Client: The target is a nitroreductase from Pseudoclavibacter: MSEQQTVDAGARRVPTSEPVIDLIAGRWSPRAFSDATVSDATLAAGLEAARLAPSAYNSQPWRFIVGRRGGHVFDRILAHLIPFNQGWARDAAALVLNVAVIEADGRKAPLALYDLGLAVQSLVLQLQASDVASHQISGIDPDALDSEFGLGAGELAGLHAVTVTVIGVPGDPAQLDAGTRERETAPRERLPLDELVLLAD

The starting nanobody, numbered sequentially along its chain, is: QVQLVESGGGLVQAGGSLRLSCAASGSIFIINVMGWYRQAPGKQRELVAAITSGGETNYADSVKGRFTISRDNAKNTVYLQMNSLKPGDTAVYYCNLAQRLLRKLLQYWGQGTQVTVSS

Consultant: Every structure and outcome here is computed rather than measured, with effects judged at the predicted interface.

Client: Do E56→H and R100→S cost us any binding?

Consultant: No cost; predicted binding holds. In the binder's CDR2, H56 trades a salt bridge with target R31 for a hydrogen bond, keeps touching R183 and adds T180. In CDR3, S100 still bonds to the backbone of target S138 but no longer reaches V162 or P142. With no clear gain, the starting design remains the parent sequence.

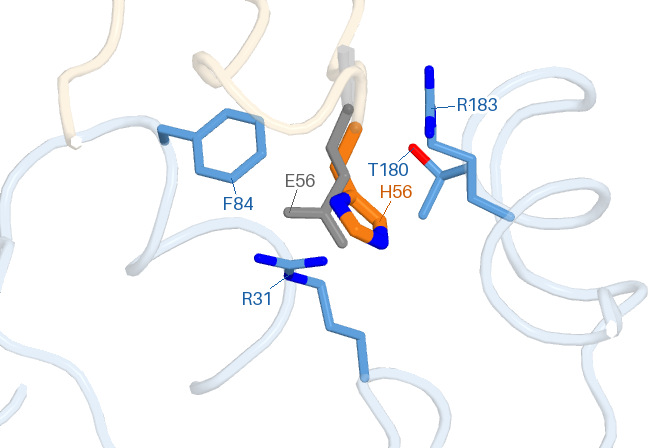
E56→H near target R31, F84, T180 and R183, with the old side chain gray, the new one orange and target residues blue. These views use one predicted model apiece and draw its polar contacts as dashes; the discussion ignores those that don't recur across predictions.

Client: Up, down or flat: how do T57→L and L105→N affect binding?

Consultant: Far down, with no reliable complex predicted. In the parent sequence, CDR2's T57 hydrogen-bonds through its backbone to target T180, and CDR3's L105 rests against target I82 and D141. Polar asparagine may suit I82 poorly, but either swap could be responsible. Both are dropped.

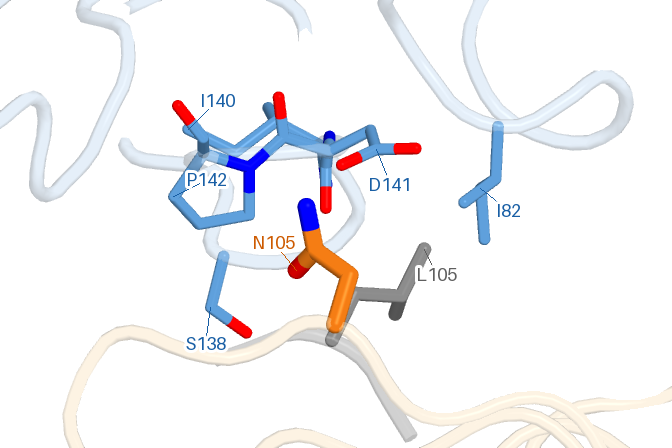
L105→N overlaid on the parent pose, near target I82, S138, I140, D141 and P142.

Client: Do G55→F and Y59→R, both in CDR2, leave affinity intact?

Consultant: Predicted affinity actually rises sharply. R59 keeps tyrosine's backbone hydrogen bond and contact with target D177, and its positive charge adds a salt bridge there. F55 only grazes target G179 and R183, much as glycine grazed R183, while binder T57 gains contact and a backbone partner in G179. The charge pairing is a plausible cause, though the swaps aren't separated. Both enter the parent sequence.

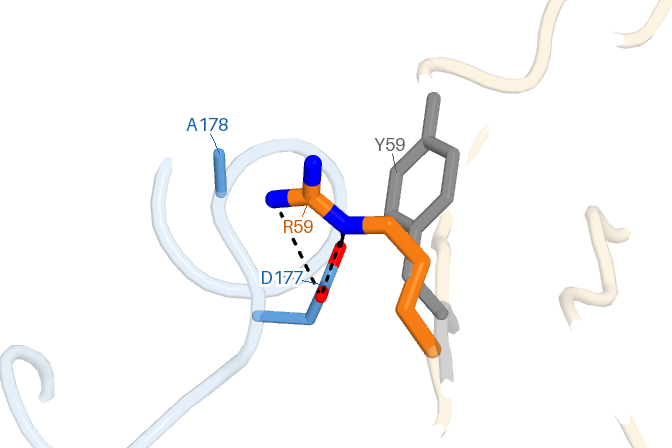
Y59→R beside target D177 and A178.

Client: Is there a price for G54→Y with R100→D?

Consultant: Yes, predicted binding weakens. In CDR2, Y54 leans on target R183 but loses the backbone hydrogen bond glycine made to it. D100 bonds to target S138, yet gives up arginine's links to V162 and P142. It also brings negative charge toward the target's acidic D141 and D143, which may be unfavorable. We keep neither.

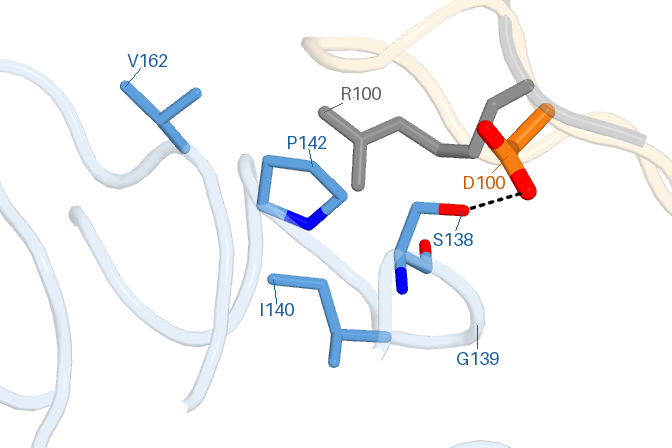
R100→D with target S138, G139, I140, P142 and V162.

Client: Which way does N58→G move binding?

Consultant: It is flat in the prediction. N58, in CDR2, lies against target F84 and hydrogen-bonds to its backbone, whereas glycine only brushes F84 and D177. Binder L105 also loses a contact with target I140. The contacts don't explain why this costs so little, but the asparagine appears dispensable. The parent sequence is unchanged.

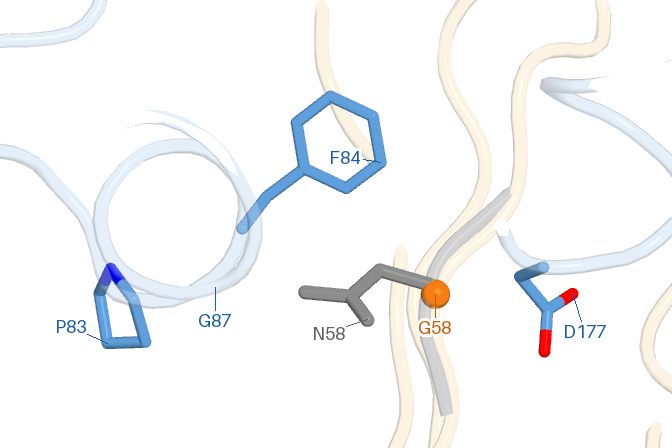
N58→G near target P83, F84, G87 and D177.

Client: Does affinity survive L105→V?

Consultant: No, predicted affinity drops steeply, and the model finds no convincing way to dock the binder. L105 sits against target I82, I140 and D141. Valine is also hydrophobic, but shorter and branched nearer the backbone, so this site probably needs leucine's reach and shape. Leucine stays.

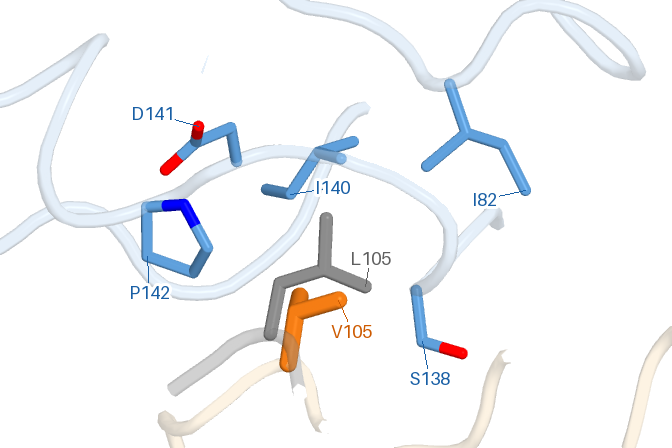
L105→V among target I82, S138, I140, D141 and P142.

Client: Do A50→W and R59→N cost us anything?

Consultant: Yes, a large loss of predicted binding, with no trustworthy pose. The small A50 of CDR2 touches target F84, where tryptophan may have no room. Neutral asparagine also cannot replace R59's salt bridge to target D177. Either could do the damage, and both are discarded.

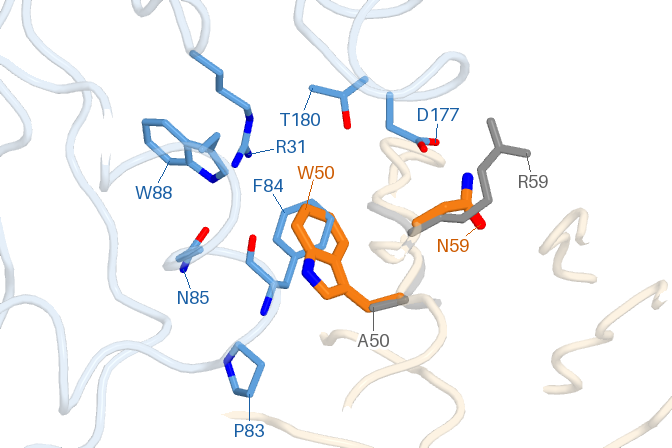
R59→N and A50→W overlaid on the parent pose, with target R31, P83, F84, N85, W88, D177 and T180.

Client: Up, down or flat for R100→S with K104→V?

Consultant: Up, according to the prediction. Yet these CDR3 swaps shed contacts: S100 keeps only target S138, and V104 gives up lysine's salt bridge to D143, just skimming it and P142. Elsewhere, binder E56 gains contact with target R31. That hardly explains the improvement, though it suggests neither long, positive side chain is essential. Both swaps join the parent sequence.

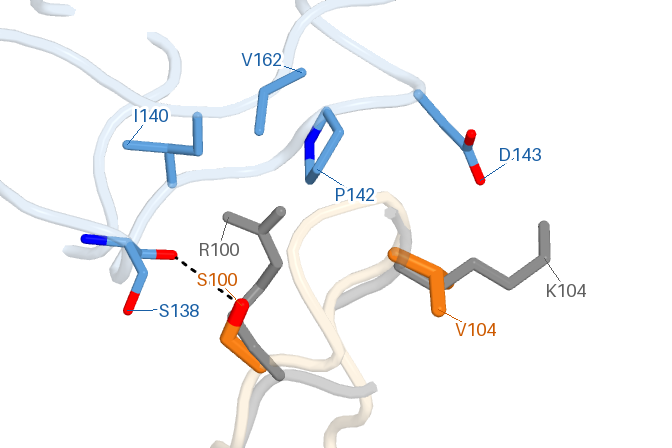
R100→S and K104→V near target S138, I140, P142, D143 and V162.

Client: Do V33→L and T57→R leave affinity intact?

Consultant: No, predicted affinity drops. In CDR1, V33 touches target I82 and F84, while leucine keeps only F84. T57 by now hydrogen-bonds to target D177, G179 and T180, and arginine retains only the T180 bond. Binder E56 gains a salt bridge to target R183 but loses close contact with R31 and T180, and S100 loses its bond to S138. The larger side chains may fit less snugly, and neither is kept.

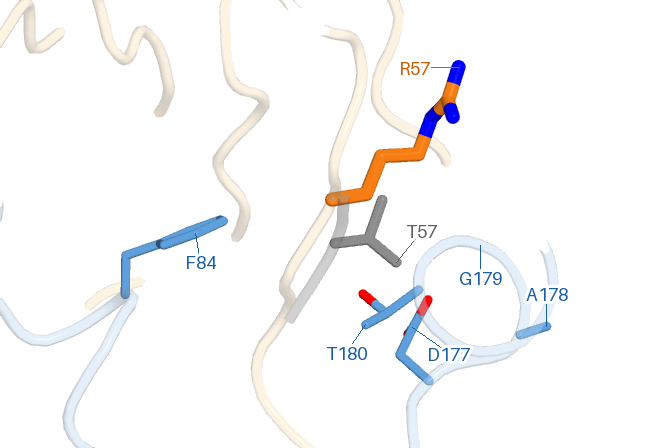
T57→R beside target F84, D177, A178, G179 and T180.

Client: Does A50→G cost us any binding?

Consultant: No, it gains binding in the model. Alanine's methyl group presses on target F84, whereas glycine makes only faint contact. No new interaction accounts for the gain; perhaps removing the methyl lets F84 settle more comfortably against the binder. G50 goes into the parent sequence.

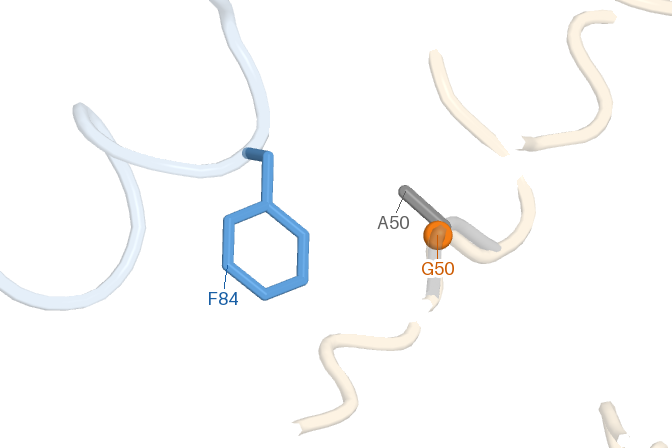
A50→G next to target F84.

Client: Up, down or flat for L105→H?

Consultant: Predicted binding is far down. Histidine hydrogen-bonds to the backbone of target I140 and touches I140, D141 and P142, but leaves I82. Binder Y37, in the framework, also loses target P83, and R103 loses L113 and its backbone bond to H160. A new polar bond apparently cannot replace leucine's hydrophobic fit, so the swap is rejected.

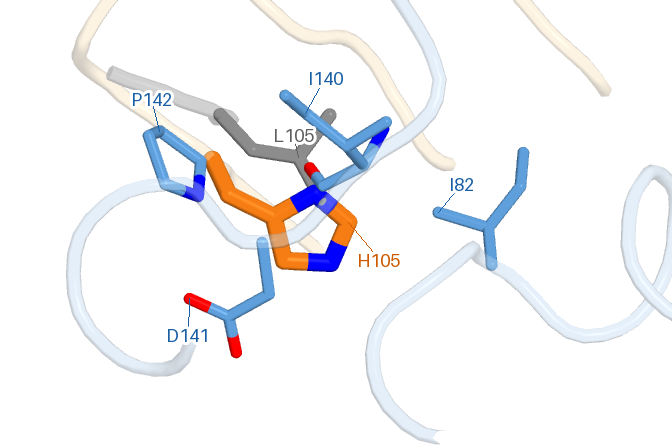
L105→H with target I82, I140, D141 and P142.

Client: Is affinity preserved with G50→Y and T57→N?

Consultant: No, it is predicted to fall heavily, and no dependable binding arrangement emerges. Tyrosine puts a large ring where glycine left space for target F84. Asparagine, though polar, may not reproduce threonine's bonds to target D177, G179 and T180. The effects can't be separated, and neither swap is carried forward.

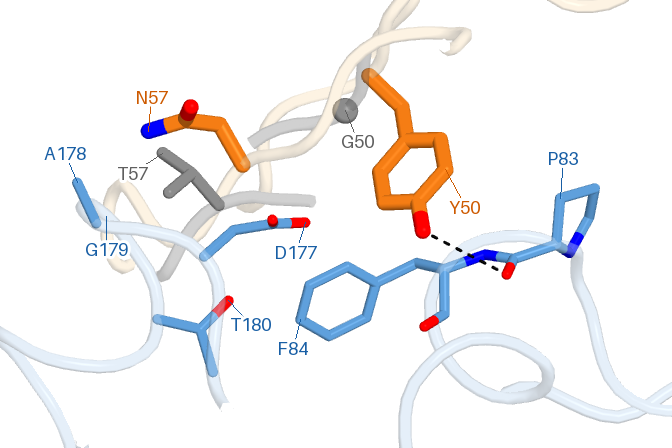
T57→N and G50→Y near target P83, F84, D177, A178, G179 and T180.

Client: Do we give up any binding with G50→D?

Consultant: Yes, a great deal in the prediction. Aspartate touches target F84 and bonds to its backbone, and binder E56 also reaches F84. But binder V33 loses F84, framework L47 loses P83, and T57 loses a bond to the backbone of T180. Added bulk and charge beside this hydrophobic patch probably unsettle the surrounding fit. We keep glycine.

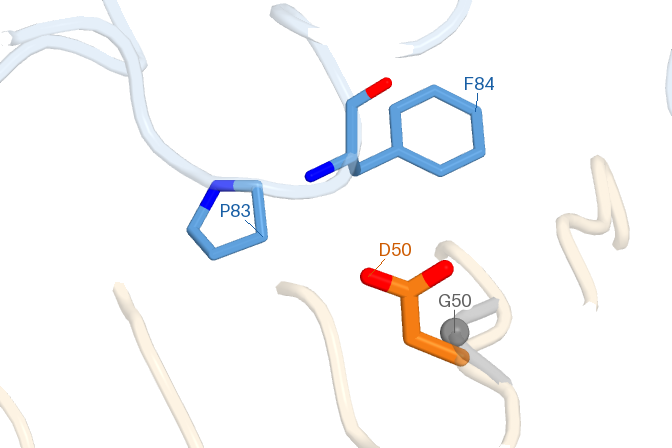
G50→D beside target P83 and F84.

Client: Which direction does this round take, with R103→L and L105→M?

Consultant: Down, by the prediction. In CDR3, L103 keeps target L113 but loses arginine's contacts with I102 and H160, including the backbone hydrogen bond. M105 keeps target I82 and trades I140 and D141 for G139. Binder L102 picks up target V162, while V33 loses I82. The loop seems to sit differently, though neither swap can be singled out. The parent sequence stands.

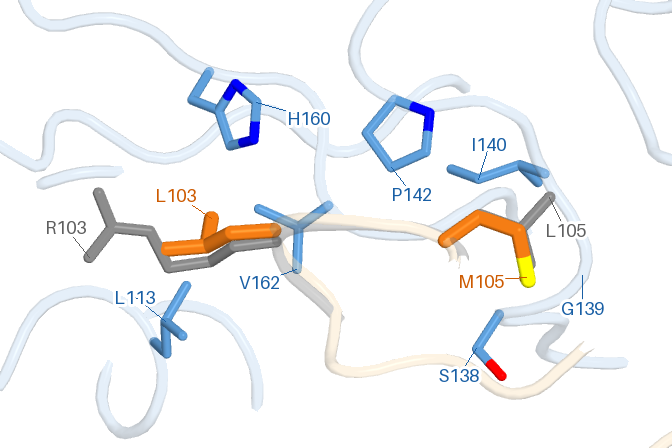
R103→L and L105→M with target L113, S138, G139, I140, P142, H160 and V162.

Client: Does T57→E leave affinity intact?

Consultant: No, predicted affinity drops. Glutamate still touches target G179 and bonds through its own backbone to T180, but threonine's other hydrogen bonds to D177, G179 and T180 disappear. A short side chain bearing a hydroxyl probably fits here better, and negative charge near D177 may add to the penalty. Threonine stays.

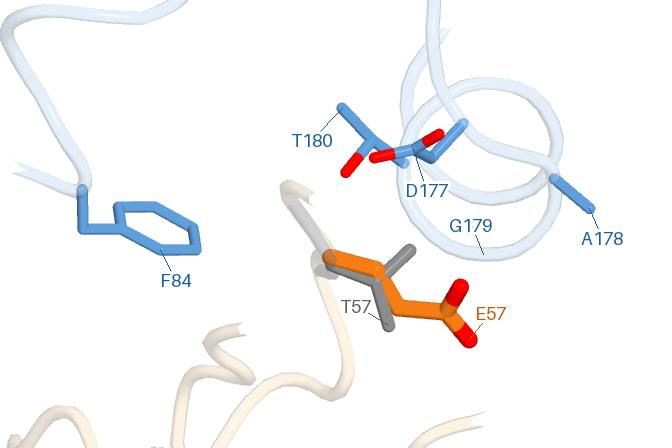
T57→E near target F84, D177, A178, G179 and T180.

Client: Which design comes out best overall?

Consultant: The one carrying A50→G, G55→F, Y59→R, R100→S and K104→V. It has a confidently modelled interface and far better predicted binding than the start: QVQLVESGGGLVQAGGSLRLSCAASGSIFIINVMGWYRQAPGKQRELVAGITSGFETNRADSVKGRFTISRDNAKNTVYLQMNSLKPGDTAVYYCNLAQSLLRVLLQYWGQGTQVTVSS

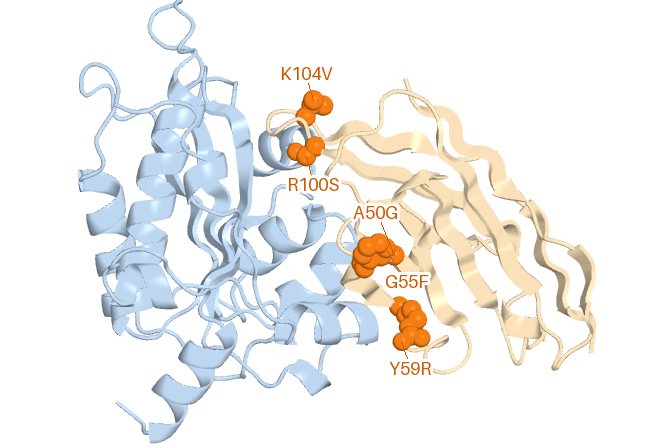
The final complex, with the target pale blue, the binder pale orange and side chains that differ from the start as orange spheres.

Client: What does this target want from a binder?

Consultant: The predictions favor a close hydrophobic fit around target I82, P83 and F84, supplied by binder V33, Y37, L47, T52 and L105. Leucine at 105 looks especially important, since valine and histidine each fare far worse. Position 50 does best as glycine, leaving room for F84.

Along target D177 to R183, they favor polar partners: the small, hydrogen-bonding T57, a positive R59 opposite D177, and G54's backbone bond to R183. Nearby, binder E56 pairs with target R31, while R103 lies against target I102, L113 and H160. The support for G54, R59 and R103 comes only from paired swaps.

Positions 56, 58, 100 and 104 appear more forgiving. The predictions argue against bulk or negative charge at 50, long charged side chains at 57, and gaining a hydrogen bond at the expense of the hydrophobic fit around I82, P83 and F84.